Antibody Fv variants against an archaeal PRC-barrel domain-containing protein

Target, a PRC-barrel domain-containing protein from Archaea: MVLELNVTERKDVITKDGKKIGTLIGANVDTKTWTVLTLVVEVFKEVIEDLKIKKSVLKAPKITLKTDIVSVVGDVVQLSVDIKELKDYI

Starting Fv, numbered sequentially along each chain: VH: EVQLVESGGGLVQPGGSLRLSCAASGFTFDDYRMHWVRQAPGKGLEWVASISLYVDSTSYADSVKGRFTISADTSKNTAYLQMNSLRAEDTAVYYCARLMLEGDVPLYYLDYWGQGTLVTVSS VL: DIQMTQSPSSLSASVGDRVTITCRASQSVSYFFAWYQQKPGKAPKLLIYSASYLQSGVPSRFSGSRSGTDFTLTISSLQPEDFATYYCQQDGSKGHRYTFGQGTKVEIK

Here is the predicted structure of the unmutated complex.
């Protein structure tokens, strides 16, 4: 079973090439192993346009990212891929 | 209730082209990601291509990159695989499958598959 | 690239036997891991997802587990309808790229 957890501190999410794409708003957790499967990121409007993400009229502009591309979680969430590669991991 | 029906397979000479279709019903097509997986006679499963309608993204196996194009027509609830420059090693049953969702969260598994369409590339 | 090595490639067993199939990833992989069952002339069917979760309608005699890069499918008491080929699948770290094991054919002894 996957549990969506919300975070209270919204950290910036930054690509390897230094592009700020949005903020961390939560995670999807496997409740059997208590393993974080994906991060939930609210993305900026310009990122939506650059990646050609289809907007839902009723949903916030958010994506899920596999944890495989998260290199560091500190004051920011640092990704191990450049922005041009990001759509391959959503 | 969920159904995926492939069509468009057949016999083609090397270097030829075919277009496969995957007609979907029983679910909201636009919410899902669609995949093509092939199986050569007597062999295992090989992932071929995927399309995400959510992020307008496509991915291909190295063995087909540059020759195959995956696409979709949301008005017809249909995914397509355009296969060009076909080779003998492309001979296989081609399955379409959809990505599993739990709510709106993708779980990277293929929960429903069509019955497949046979493509034979032979002189 | 991640390679999935499935073993054995085939096995013969009797109804009631305990059957174990193993799949090994060539390197550390994500936990998006599944098992599929395929009967002759039919499409594959999702059996187990997230390494250990049974898909709806799958009998409880099927179970899955993970230890590091080793993934195991177990059938606790083999039934006549379980004679099939089983494939493991791992979603790689890049996009929607998928890797399948070579398959394990389970035959009547």
């Amino acid at each position: 079973m996957v549990l969506e957890l919300n975070v209270t501190e919204r950290k910036d999410v930054i690509t390897k090439d230094g592009k700020k794409i949005g903020t961390l708003i939560g995670a999807n957790v496997d409740t059997k192993t208590w393993t974080v499967l994906t991060l939930v990121v609210e993305v900026f409007k310009e990122v939506i346009e650059d990646l050609k993400i289809k907007k839902s009229v009723l949903k916030a502009p958010k994506i899920t990212l596999k944890t495989d591309i998260v290199s560091v979680v500190g004051d920011v969430v640092q990704l191990s891929v450049d922005i041009k590669e990001l759509k391959d991991y959503i | 209730e969920v159904q995926l029906v492939e069509s468009g397979g057949g016999l083609v000479q090397p270097g030829g082209s075919l277009r496969l279709s995957c007609a979907a019903s029983g679910f909201t097509f636009d919410d899902y990601r669609m995949h093509w997986v092939r199986q050569a006679p007597g062999k295992g499963l090989e992932w071929v291509a995927s399309i995400s309608l959510y992020v307008d993204s496509t991915s291909y196996a190295d063995s087909v990159k540059g020759r195959f194009t995956i696409s979709a027509d949301t008005s017809k609830n249909t995914a397509y695989l355009q296969m060009n420059s076909l080779r003998a090693e492309d001979t296989a049953v081609y399955y379409c499958a959809r990505l599993m969702l739990e709510g709106d969260v993708p779980l990277y598994y293929l929960d429903y598959w069509g019955q497949g369409t046979l493509v034979t590339v032979s002189s | 690239d991640i390679q999935m090595t499935q073993s054995p490639s085939s096995l013969s067993a009797s109804v009631g036997d305990r059957v174990t199939i193993t799949c090994r990833a060539s390197q550390s992989v994500s936990y998006f891991f599944a098992w599929y069952q395929q009967k002759p002339g039919k499409a594959p069917k999702l059996l187990i997802y997230s390494a250990s979760y049974l898909q709806s309608g799958v009998p409880s005699r099927f179970s899955g587990s993970r230890s590091g890069t080793d993934f195991t499918l177990t059938i606790s008491s083999l039934q006549p309808e379980d004679f099939a080929t089983y494939y493991c699948q791992q979603d790689g770290s890049k996009g929607h790229r998928y890797t399948f094991g070579q398959g394990t054919k389970v035959e009547i002894k």

All structures and binding outcomes here are computed predictions, with no measurements behind them.

1. Heavy-chain Val105→Gln + light-chain Tyr31→Ile. Val105, in CDR-H3, rests against target Asn28, and Tyr31, in CDR-L1, against target Thr35. Predicted affinity decreases, and the starting design remains the current lead. The variant cannot be placed reliably on the target, so its contacts offer no explanation and neither mutation can be blamed alone.

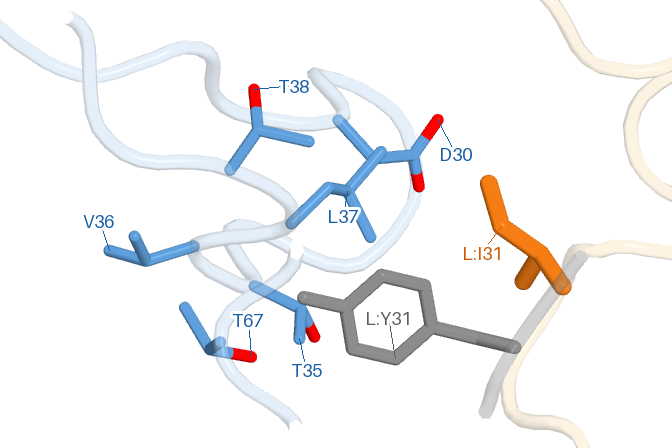
Light-chain Tyr31→Ile, with the old side chain gray, the new one orange, and target residues including Asp30, Thr35 and Leu37 blue. Each close-up shows one of several predicted models, with close polar atoms joined by dashes; the discussion ignores those that don't recur across predictions.

2. Light-chain Tyr31→Trp + Lys94→Leu. Tyr31 contacts target Thr35, while Lys94, in CDR-L3, lies against target Tyr89. Predicted affinity is essentially unchanged, and neither mutation is kept. Trp31 reaches target Leu37 as well as Thr35, Leu94 retains the Tyr89 contact, and light-chain His96 gains a hydrogen bond to the target Asp88 backbone. Both replacements probably do much the same packing as the originals.

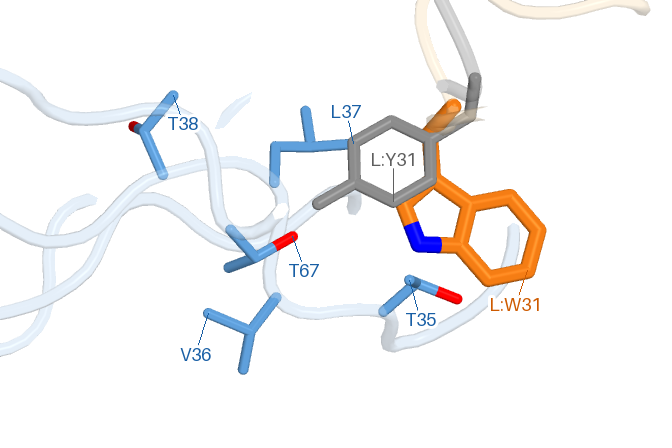
Light-chain Tyr31→Trp beside target Thr35 and Leu37.

3. Heavy-chain Asp104→Leu + light-chain Gly95→Arg. Asp104, in CDR-H3, only grazes target Lys62, whereas the backbone of Gly95, in CDR-L3, hydrogen-bonds to target Lys66 and the Asp88 backbone. The pair is predicted to impair binding and is dropped. No dependable bound structure emerges. A long, positive arginine near target Lys66 might be unfavorable, but the two mutations are not separated.

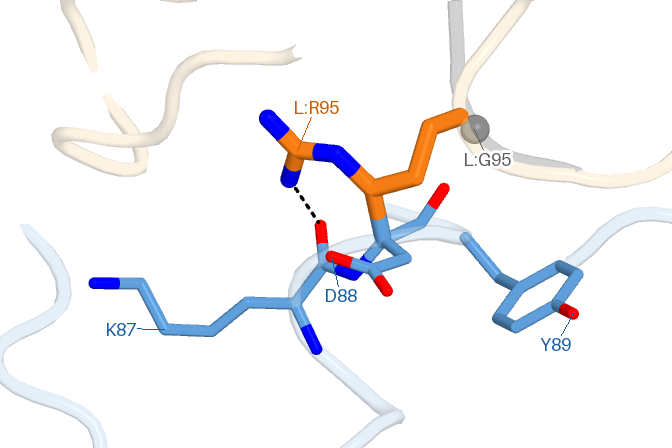
Light-chain Gly95→Arg near target Lys87, Asp88 and Tyr89.

4. Heavy-chain Leu53→Tyr + Ser57→Leu. In CDR-H2, Leu53 brushes target Lys54 and Ser57 sits against target Lys87. The variant is superior by the score and becomes the current lead. The new tyrosine packs against Lys54, while Leu57 only skims target Lys87 and Asp88. Other new contacts include a hydrogen bond from heavy-chain Tyr108 to the target Ile90 backbone. An aromatic ring plausibly suits the lysine's hydrocarbon stem, although this pair alone cannot assign credit.

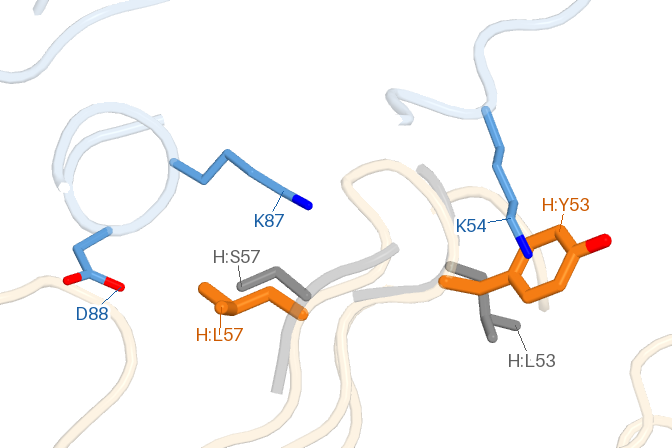
Heavy-chain Leu53→Tyr + Ser57→Leu with target Lys54, Lys87 and Asp88.

5. Light-chain Gly95→Thr. The glycine shares a main-chain hydrogen bond with target Asp88. The variant is about level by the score, so glycine stays. Threonine preserves that bond, adds others to the target Asp88 and Ile90 backbones, and contacts target Lys66, Tyr89 and Ile90. Losses elsewhere, including the bond from light-chain Tyr31 to target Asp30, may offset these additions.

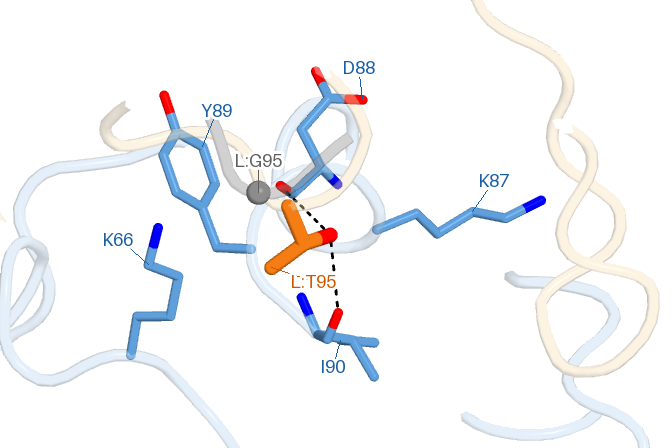
Light-chain Gly95→Thr among target Lys66, Asp88, Tyr89 and Ile90.

6. Light-chain Ser93→Gly. This CDR-L3 serine has only marginal contact with target Tyr89. Predicted affinity increases, and the mutation joins the current lead. Gly93 itself hardly engages the target, but heavy-chain Tyr54 gains packing with target Ile53 and a hydrogen bond to the target Lys62 backbone. Glycine may let the loop settle differently, though the local contacts do not explain the result.

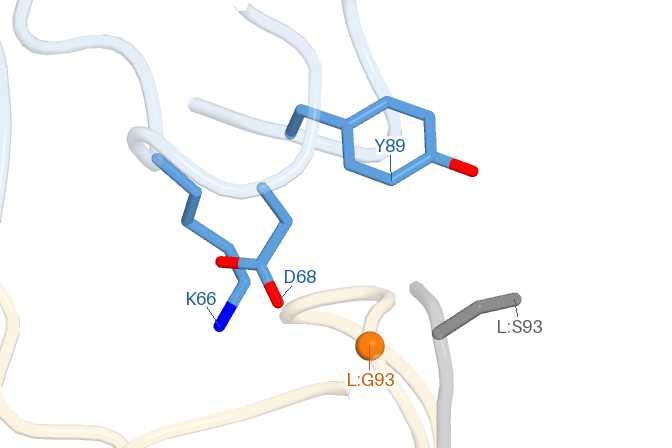
Light-chain Ser93→Gly near target Lys66, Asp68 and Tyr89.

7. Heavy-chain Val55→Ile + Asp104→Trp. Val55, in CDR-H2, touches target Ile90 and hydrogen-bonds through its backbone to target Lys87; Asp104 has no consistent partner. The result is a predicted gain, and both mutations are carried forward. Ile55 keeps valine's contacts and also reaches target Ile53. Trp104 spreads over target strand residues Val40, Lys62, Ile63 and Thr64 and hydrogen-bonds to target Glu4. Both larger side chains probably bury more nonpolar surface, but their separate contributions are unknown.

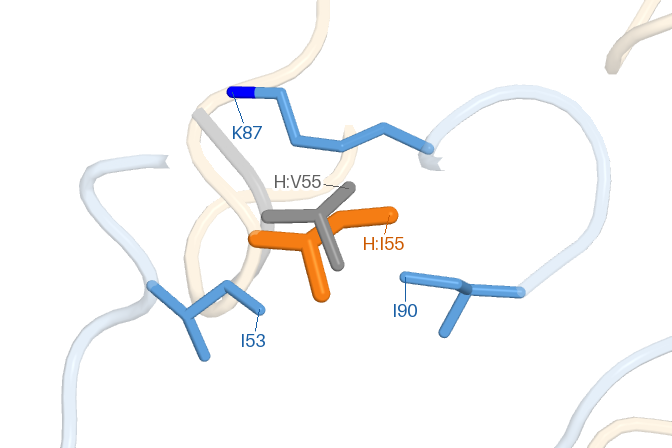
Heavy-chain Val55→Ile with target Ile53, Lys87 and Ile90.

8. Light-chain Ser30→Leu + Tyr53→Ala. Ser30, in CDR-L1, grazes target Asp68. Tyr53, in CDR-L2, lies against target Asp30 and Lys32, hydrogen-bonding to the former and to the backbone of the latter. Predicted affinity holds roughly steady, and the current lead stands. Ala53 gives up those contacts and Leu30 makes only glancing ones. The tyrosine may therefore matter less than its contacts suggest, unless the leucine compensates.

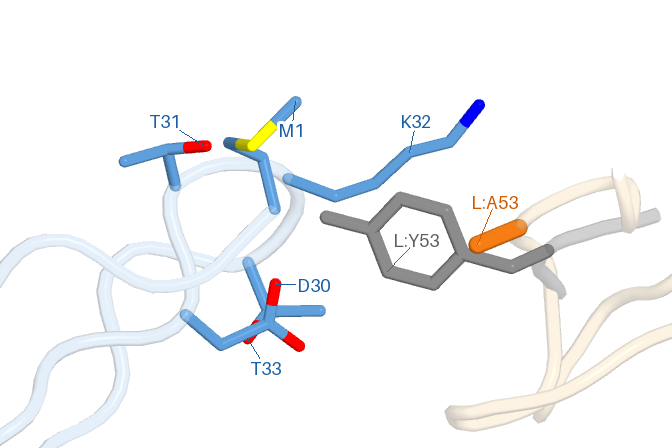
Light-chain Tyr53→Ala beside target Asp30 and Lys32.

9. Light-chain Gly93→Ser. The glycine lies at the fringe of target Lys66, Asp68 and Tyr89. Restoring serine brings no clear predicted gain or loss, so Gly93 is retained. Serine likewise makes little contact. The earlier advantage of glycine thus looks uncertain, or dependent on the surrounding sequence.

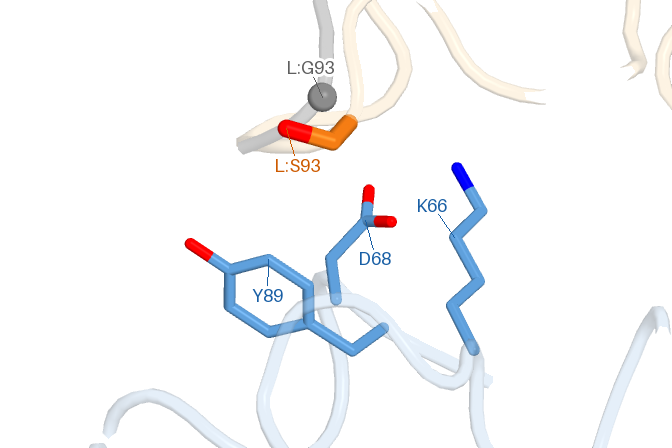
Light-chain Gly93→Ser near target Lys66, Asp68 and Tyr89.

10. Light-chain His96→Asn. This CDR-L3 histidine leans on target Asp88. The mutation is predicted to improve binding and enters the current lead. Asn96 keeps the packing and adds a hydrogen bond to Asp88, while heavy-chain Tyr54 regains its bond to the target Lys62 backbone, lost in variant 7. The compact amide probably presents a better-placed donor to the acidic side chain.

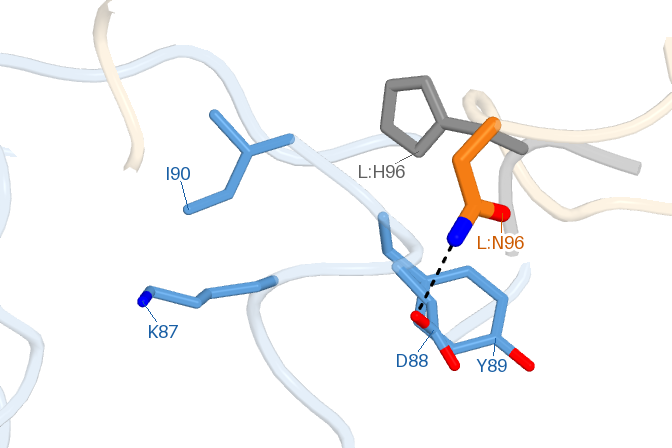
Light-chain His96→Asn with target Lys87, Asp88, Tyr89 and Ile90.

11. Heavy-chain Leu57→Ser + light-chain Tyr53→Asn. Leu57 now rests on target Lys87, and the tyrosine engages target Asp30 and Lys32. The variant is comparable by the score and is not adopted. Ser57 scarcely reaches Lys87, while Asn53 keeps the Asp30 hydrogen bond and Lys32 packing. Small polar residues appear adequate at both sites.

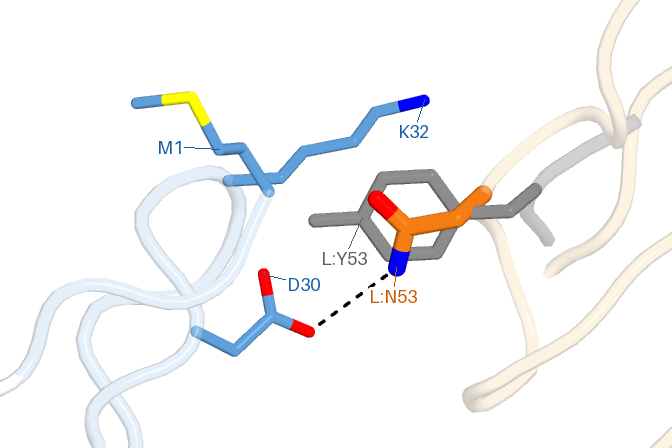
Light-chain Tyr53→Asn beside target Met1, Asp30 and Lys32.

12. Light-chain Phe32→Tyr. This CDR-L1 ring packs against target Leu37. Predicted binding is about the same, and phenylalanine stays. Tyr32 has only slight contact with target Leu37, Thr38 and Lys66. Its hydroxyl finds no hydrogen-bond partner on the target, which may be why it adds nothing.

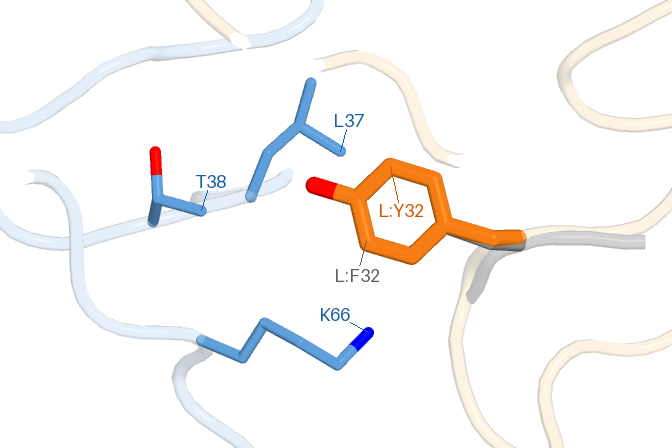
Light-chain Phe32→Tyr near target Leu37, Thr38 and Lys66.

13. Light-chain Tyr53→Asn, on its own. The tyrosine packs and hydrogen-bonds at target Asp30 and Lys32. Predicted affinity shows no real change, leaving the current lead in place. Asparagine again bonds to Asp30 and touches Lys32, though light-chain Tyr31 loses its own Asp30 contacts. Together with variant 8, this suggests that light-chain position 53 does not need a ring.

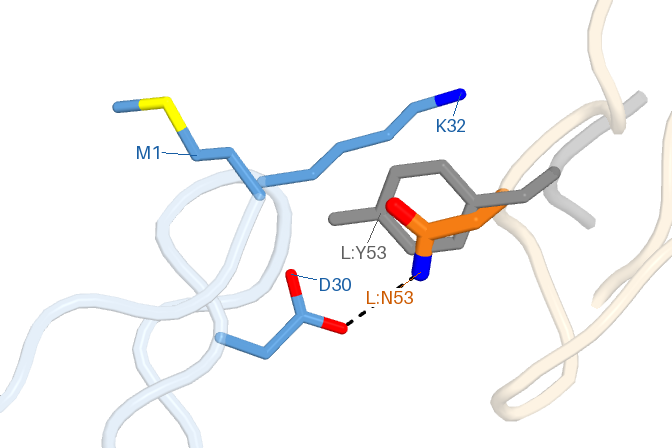
Light-chain Tyr53→Asn with target Met1, Asp30 and Lys32.

14. Heavy-chain Leu57→Ser, on its own. The leucine lies against target Lys87. The reversion is neutral by the score, and Leu57 remains. Serine also contacts Lys87, so leucine's bulk seems dispensable. That points to heavy-chain Tyr53 as the likelier source of the predicted gain in variant 4, although the background has since changed.

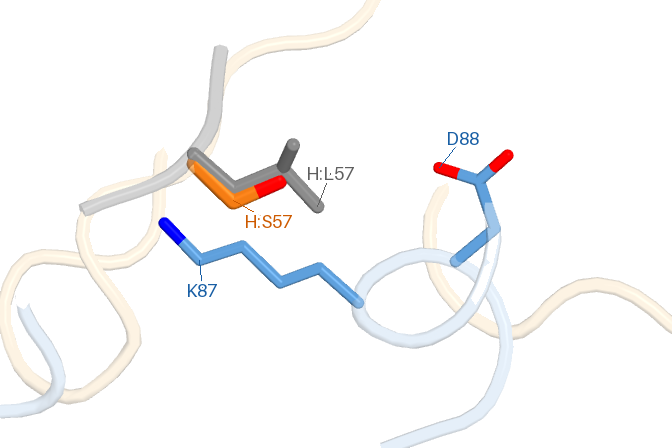
Heavy-chain Leu57→Ser beside target Lys87 and Asp88.

15. Light-chain Ser30→Thr. The serine lightly brushes target Lys66 and Asp68. The mutation is predicted to leave binding much as it is and is not kept. Thr30 sits more fully against Asp68, and light-chain Tyr31 picks up target Thr33. An extra methyl group beside a charged residue probably offers little.

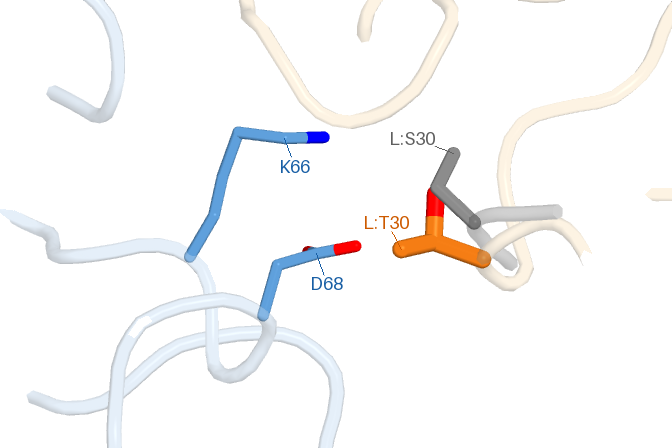
Light-chain Ser30→Thr near target Lys66 and Asp68.

The best design overall is variant 10, which is far superior to the start by the score and has a confidently modelled interface. It carries heavy-chain Leu53→Tyr + Val55→Ile + Ser57→Leu + Asp104→Trp and light-chain Ser93→Gly + His96→Asn.

Final Fv: VH: EVQLVESGGGLVQPGGSLRLSCAASGFTFDDYRMHWVRQAPGKGLEWVASISYYIDLTSYADSVKGRFTISADTSKNTAYLQMNSLRAEDTAVYYCARLMLEGWVPLYYLDYWGQGTLVTVSS VL: DIQMTQSPSSLSASVGDRVTITCRASQSVSYFFAWYQQKPGKAPKLLIYSASYLQSGVPSRFSGSRSGTDFTLTISSLQPEDFATYYCQQDGGKGNRYTFGQGTKVEIK

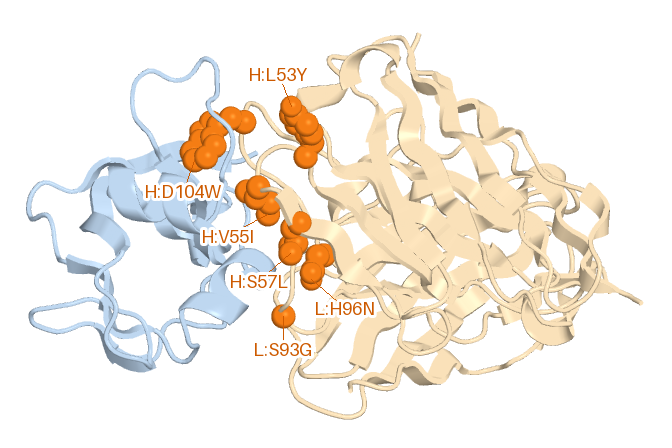
The final complex, with the target pale blue, the binder pale orange, and side chains that differ from the start as orange spheres.

On the heavy chain, the predictions favor aromatic and aliphatic side chains that cover nonpolar target surface, including lysine stems. Tyr53 lies on target Lys54, Ile55 on target Ile90, and Trp104 across target Val40 and Lys62 to Thr64, with a hydrogen bond to Glu4. The last two mutations are supported only as a pair. On the light chain, the clearest preference is for a small hydrogen-bond donor, Asn96, facing target Asp88.

Several retained residues complete the modelled interface. Heavy-chain Arg33 and Tyr108 hydrogen-bond to the target Ile90 backbone, heavy-chain Glu102 bonds to the target Val2 backbone, and light-chain Asp91 forms a salt bridge with target Lys66; none of these is tested by mutation. The rings of light-chain Tyr31 and Phe32 cover target Leu37, and light-chain position 95 keeps its backbone bond to target Asp88 as either glycine or threonine.

Heavy-chain position 57 and light-chain positions 30, 53 and 94 tolerate the replacements tried, and the case for glycine at light-chain position 93 is mixed. Extra contacts alone do not ensure a predicted gain. The combinations to avoid, according to the predictions, are heavy-chain Gln105 with light-chain Ile31, and heavy-chain Leu104 with light-chain Arg95.